User: Which surface does this minibinder cover on its target, a NUDIX pyrophosphatase?
Target sequence: MDRIRKVQVVVYTMIKEPQFLVLRRIPSKGSIWQNVTGAIEDGETLENAAYRELEEETGIGRDKILEFGQLFSFEYRDARDMEVEETVFFAKIKEGTPVDITKNVYPEHETFKWCSDREAIELMKWKTNSRAIEAVMENLKK
Starting binder: MEVRLRKTPSGNLIITLPDDVDADSDGFSVDVAYDKKDGEFDLIIRVRGRIYPFSVEPWMGDVIIRFP

In silico complex, binder last:
Amino acid sequence: MDRIRKVQVVVYTMIKEPQFLVLRRIPSKGSIWQNVTGAIEDGETLENAAYRELEEETGIGRDKILEFGQLFSFEYRDARDMEVEETVFFAKIKEGTPVDITKNVYPEHETFKWCSDREAIELMKWKTNSRAIEAVMENLKK
Amino acid sequence: MEVRLRKTPSGNLIITLPDDVDADSDGFSVDVAYDKKDGEFDLIIRVRGRIYPFSVEPWMGDVIIRFP
């Protein structure tokens, strides 16, 4: 039985209101908007995978992260009989941190946007991404 | 802690909690709505003072959610 193990990172900064970093995949990948995401490599901890994917996809290093944590994880079997396991993190970054989506040797994304939670949710293709943003927002309101 | 979610052939959602879900006054609750248009169950899970929106999509089978 095949298994996909991946991480998702909800990236935000605080500029009066939370602003979320969302990425649009290249046209050959459907031009969909998503959070930072990627597969966990062999021997890699979940946290290290999240940090690595964040830096690879956005150029944002650990020195720019003010808060980092795991929100939750989930697993399910999809219609292809593939077991999917996903761990969802948040990363609060310093205001004004530059984004560089050109660091990956094989670029996955063509552009990015800083947007409100509402804009991000409207852009997102997958509920697994928009629900993660909502989770961050609900926990910020506390 | 984990929550298990299973869709039945009749279209119901079974939510299974671990035996010890309330051991530490976790404040656990689940609000569930069925979105008939999209064929999904929309959940708001509250545990340990945190709120976790989650959707069981039509293409998902059984789901296990784990909270840190």

Model: It covers a strand running from L71 to D78 and a neighbouring helix bearing K127 and R131. All structures and binding changes here come from computation, with no measurement to confirm them. Residues numbered up to 68 are the binder's, and higher ones are the target's.

User: Binder F54 rests against target F72 and F74. Would swapping in F54Y be an upgrade for binding?

Model: No, it is a large predicted downgrade, and the mutant has no reliable docked arrangement. This greasy site may fit phenylalanine too closely to accept an added hydroxyl.

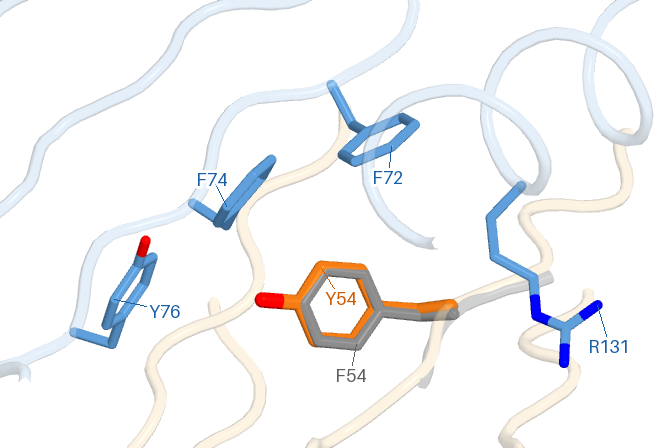
F54Y is overlaid on the earlier design's pose near F72, F74, Y76 and R131, with the old side chain gray, the new one orange and target residues blue. Throughout, dashed lines are the polar contacts of just the one model drawn; the text follows the consensus of the predictions, so the two can differ.

User: E40 forms salt bridges with K127 and R131, V63 touches Y76, and I64 pairs backbones with E75. Do E40D, V63L and I64V together favour or disfavour binding?

Model: They strongly disfavour it in the prediction, leaving no dependable complex. Each looks conservative, but altered reach or branching can upset a close fit. No single change can be blamed.

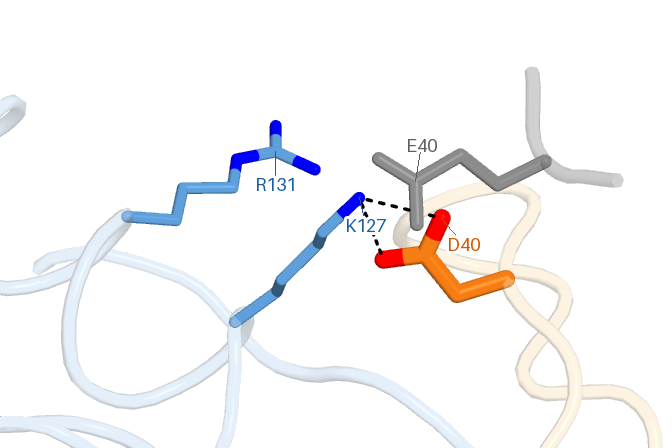
E40D is shown with target K127 and R131.

User: Another mutant combines E40S, I44E and I64V. Unlike E40 and I64, I44 has no steady target contact. Is this set worth keeping?

Model: Yes, predicted binding improves, and this becomes the running best. S40 hydrogen-bonds to K127, E44 grazes R131, and V64 keeps the pairing with E75. Binder D35 and D38 gain salt bridges to K127, and D42 switches to it from R131. Surrounding that lysine with acids plausibly helps, though the credit belongs to the whole set.

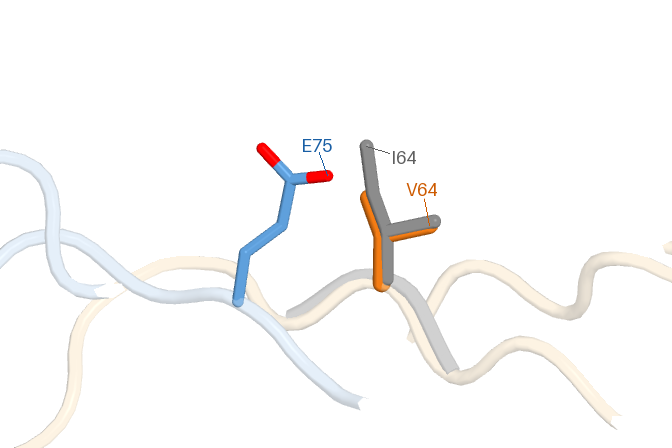
I64V is shown with target E75.

User: D42 now bridges to K127, E57 lies against it, and R50 brushes N139 and K142. How do D42Q, R50Q and E57W affect binding strength?

Model: Predicted strength drops sharply, and the binder finds no convincing placement. Removing two acids beside a lysine while adding a bulky ring may be responsible, but the effects cannot be separated.

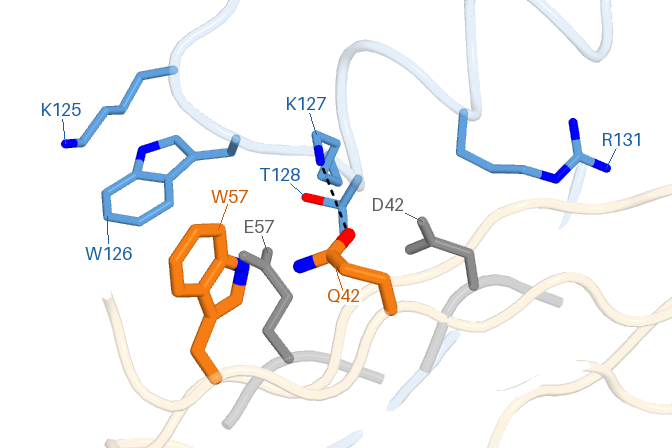
E57W and D42Q are shown near target W126, K127, T128 and R131.

User: I51 touches E138, F54 sits on F72 and F74, and F67 grazes F72. What is the expected outcome of I51K, F54I and F67D?

Model: Probably much diminished binding, with no trustworthy complex. Two hydrophobic residues become charged and a flat ring becomes a branched chain, any of which could spoil the packing.

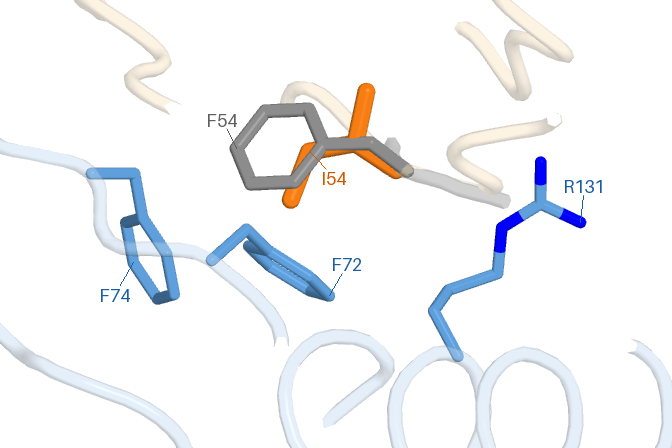
F54I is shown with target F72, F74 and R131.

User: L43 hydrogen-bonds to R131 through its backbone. Would L43Q be an upgrade?

Model: No, it is a steep predicted downgrade, without a settled binding mode. Glutamine has the same backbone, so that bond doesn't explain it. Leucine may supply nonpolar packing that holds this strand in position.

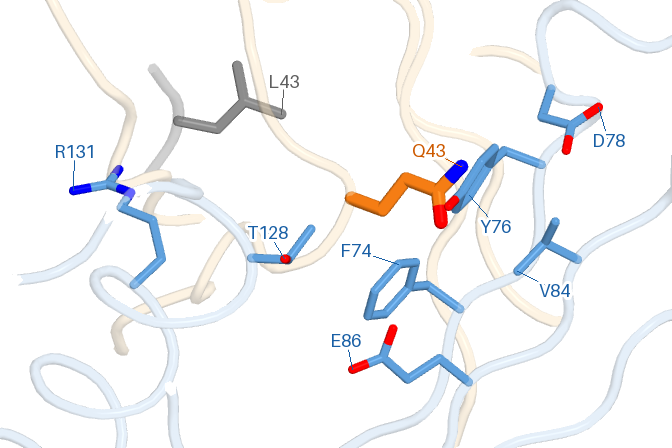
L43Q is overlaid on the earlier design's pose near target F74, Y76, T128 and R131.

User: R50 has only glancing contact with N139 and K142. Does R50K favour or disfavour binding?

Model: It is predicted to do neither, so the running best stands. K50 still brushes N139, and this peripheral position seems to accept either long, positive side chain.

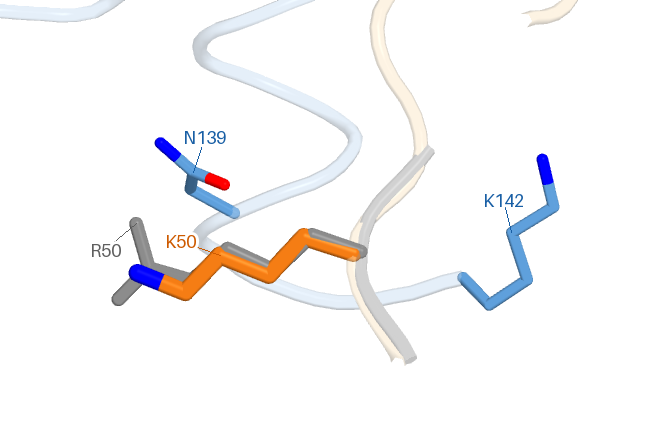
R50K is shown with target N139 and K142.

User: G61, in a loop, makes a backbone-to-backbone hydrogen bond with R77. Is G61E worth keeping?

Model: Yes, modelled binding improves, and the change joins the running best. E61 keeps that bond and also lies against R77, while binder D62 gains a salt bridge to it. Extra contact and negative charge beside the arginine probably help, and replacing glycine may steady the loop.

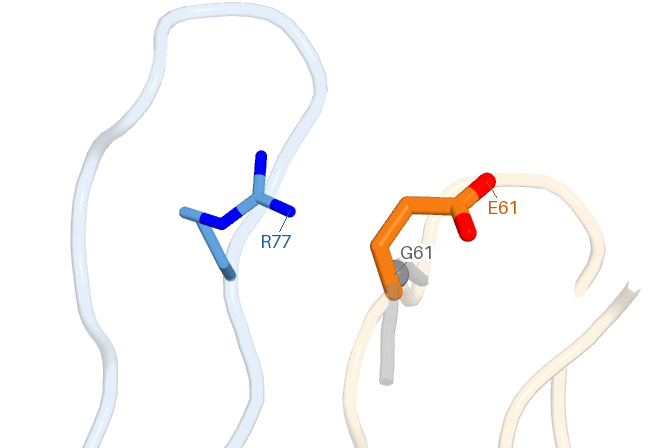
G61E is shown with target R77.

User: I65 lightly touches F72, S73 and F74. What impact does I65V have?

Model: Predicted strength is essentially unaffected, and I65 stays. Valine makes the same light contacts, while binder F67 replaces Y52 against F72. The lost methyl group apparently contributes little.

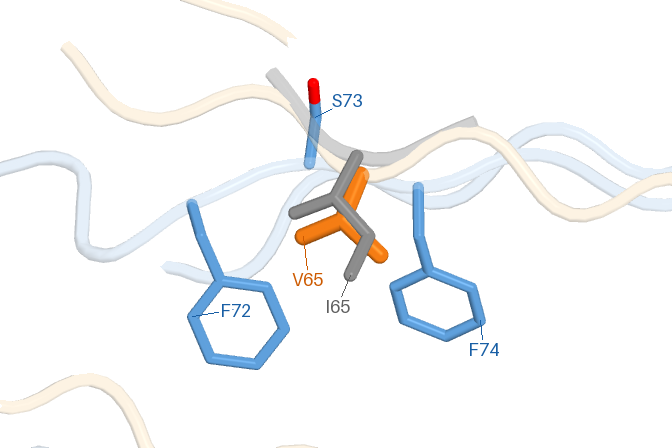
I65V is shown with target F72, S73 and F74.

User: E57 lies against K127 and hydrogen-bonds to its backbone, M60 rests on Y76, and P68 on L71. What is expected from E57Y, M60A and P68E?

Model: Probably far weaker binding, as no credible complex emerges. The changes disturb three separate contact sites, so the damage could come from any or all of them.

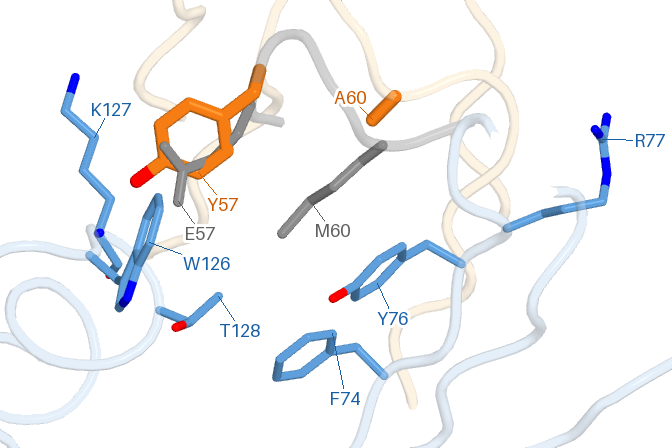
E57Y and M60A are overlaid on the earlier design's pose near target Y76, W126 and K127.

User: D38 bridges to K127, M60 touches Y76, and V64 pairs with E75. Would D38N, M60Y and V64T be an upgrade?

Model: No, they are a predicted downgrade. Y60 and T64 keep their partners, and E61 gains contact with D78. However, N38 touches K127 without a salt bridge, and E57 stops packing against it. A looser hold on that lysine may be the cost.

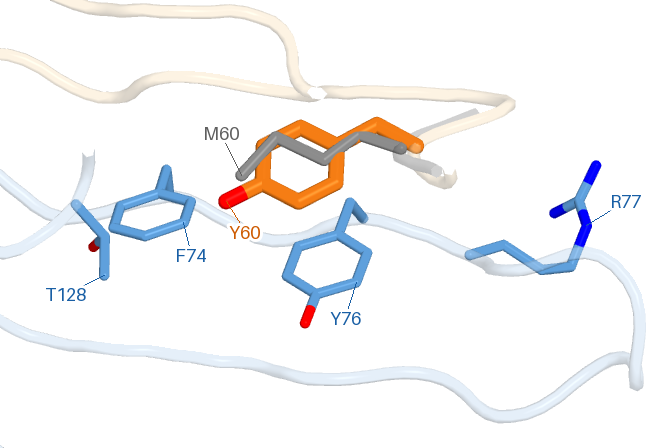
M60Y is shown with target F74, Y76, R77 and T128.

User: E61 lies against R77 and bonds to its backbone. Does E61I favour or disfavour binding?

Model: The prediction is that it disfavours binding. I61 retains the backbone bond but leans toward D78 and A79, and E57 loses its hydrogen bond to K127. Glutamate probably complements the arginine in a way that hydrophobic bulk cannot.

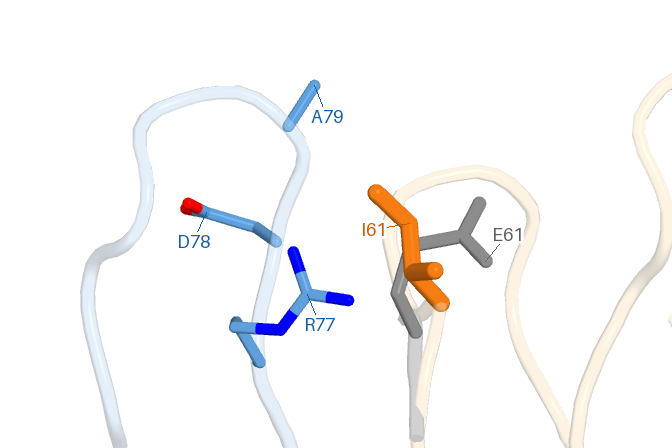
E61I is shown with target R77, D78 and A79.

User: Returning to L43 and its backbone bond to R131, is L43R worth keeping?

Model: No, predicted binding declines heavily. R43 hardly reaches R131, and the backbone bond disappears. So does a salt bridge that E44 makes to R131 in the running best, although D42 gains one. As with glutamine, a polar side chain may unseat this strand.

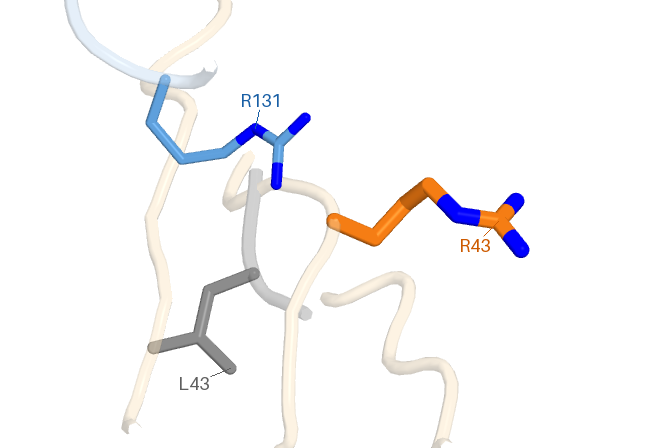
L43R is shown with target R131.

User: M60 rests on Y76. What impact does M60Y have by itself?

Model: Computed binding strength decreases. Y60 still touches Y76, but again E57 stops packing on K127 and E61 picks up D78. The rigid ring may displace the loop, which could account for the earlier decline without D38N or V64T.

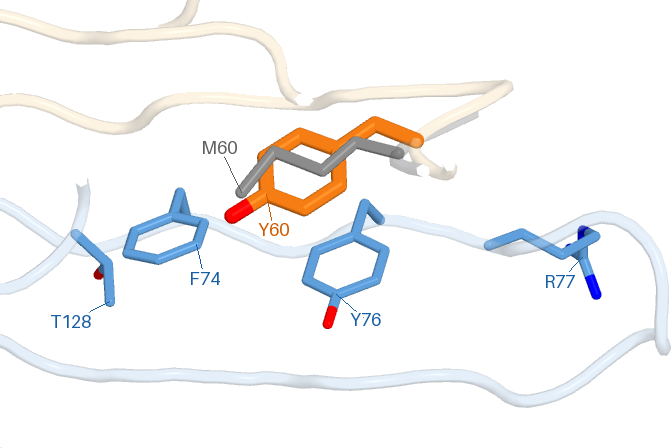
M60Y is shown with target F74, Y76, R77 and T128.

User: What is the expected outcome of L43D, which puts an acid at that backbone contact with R131?

Model: Probably greatly diminished binding. The backbone bond and E44's salt bridge both vanish, and D42 shifts its bridge from K127 to R131. Neutral, positive and negative replacements all fare badly, suggesting that leucine's hydrophobic shape is what matters.

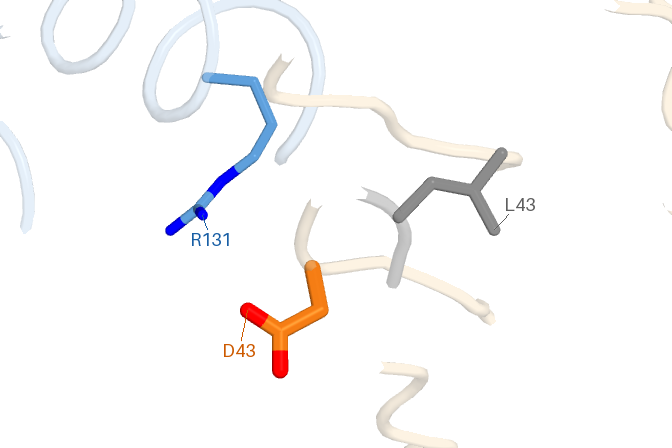
L43D is shown with target R131.

User: D35 bridges to K127, E44 bridges to R131 near the acidic E134 and E138, and F54 sits on F72 and F74. Would D35N, E44W and F54M be an upgrade?

Model: No, the prediction is a downgrade. M54 preserves the contacts of phenylalanine and W44 lies against R131, but N35 only skims K127, and W59 leaves Y76. Losing two salt bridges may outweigh any relief of repulsion, though F54M could also contribute.

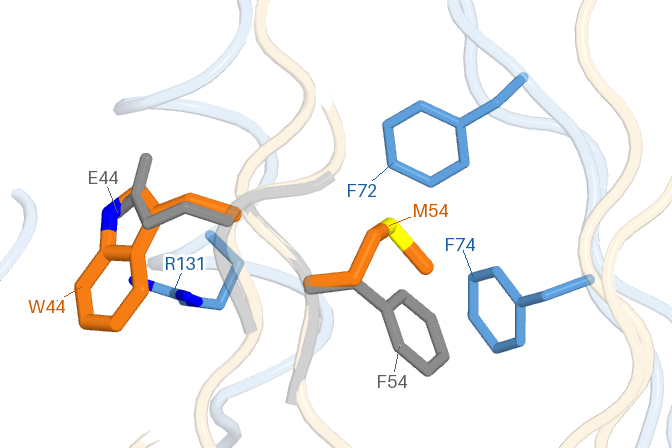
F54M and E44W are shown with target F72, F74 and R131.

User: E44 bridges to R131, M60 touches Y76, and R66 pairs backbones with S73 and bridges to E75. Do E44Y, M60W and R66M favour or disfavour binding?

Model: Together they are predicted to disfavour it. W60 spreads across F74, Y76 and T128, and M66 keeps the backbone pairing. Yet both salt bridges go, E57 lets go of K127, and W59 leaves Y76. The added hydrophobic contact apparently fails to repay those losses.

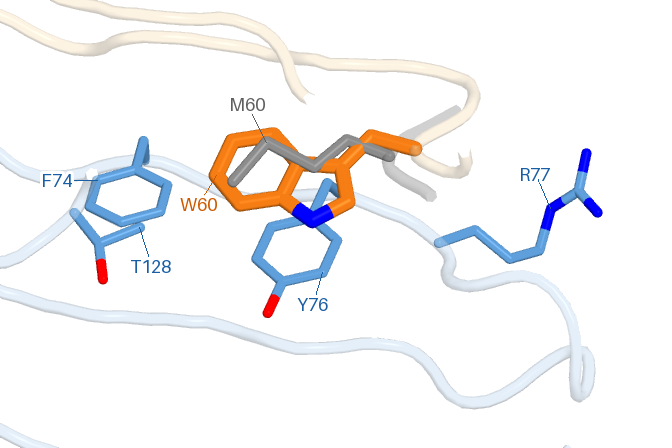
M60W is shown with target F74, Y76, R77 and T128.

User: Which design is best overall, and what does this target want?

Model: The best carries E40S, I44E, G61E and V64 from I64V. It has a confidently modelled interface and is predicted to bind far better than the start.
Final binder: MEVRLRKTPSGNLIITLPDDVDADSDGFSVDVAYDKKDGSFDLEIRVRGRIYPFSVEPWMEDVVIRFP

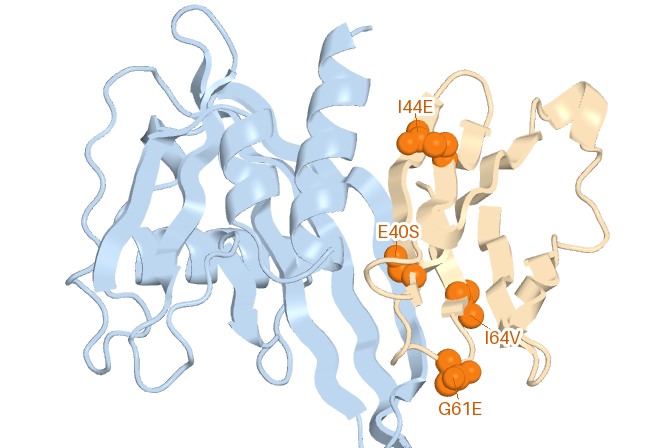
The whole final complex shows the target in pale blue and the binder in pale orange, with side chains that differ from the start as orange spheres.

The predictions favour acids facing the target's basic residues: D35, D38, D42 and E57 around K127, joined by polar S40; E44 at R131; and E61 and D62 at R77. They also favour backbone pairing from positions 61, 64 and 66 to R77, E75 and S73, with R66 adding a salt bridge to E75. Several of these preferences rest on combined changes.

Among hydrophobic positions, they favour phenylalanine at 54 against F72 and F74, leucine at 43, and flexible methionine at 60 against Y76. Positions 50 and 65 tolerate the conservative swaps tried. The predictions argue against polar or charged residues at 43, tyrosine at 54 or 60, isoleucine at 61, and trading salt bridges for hydrophobic bulk.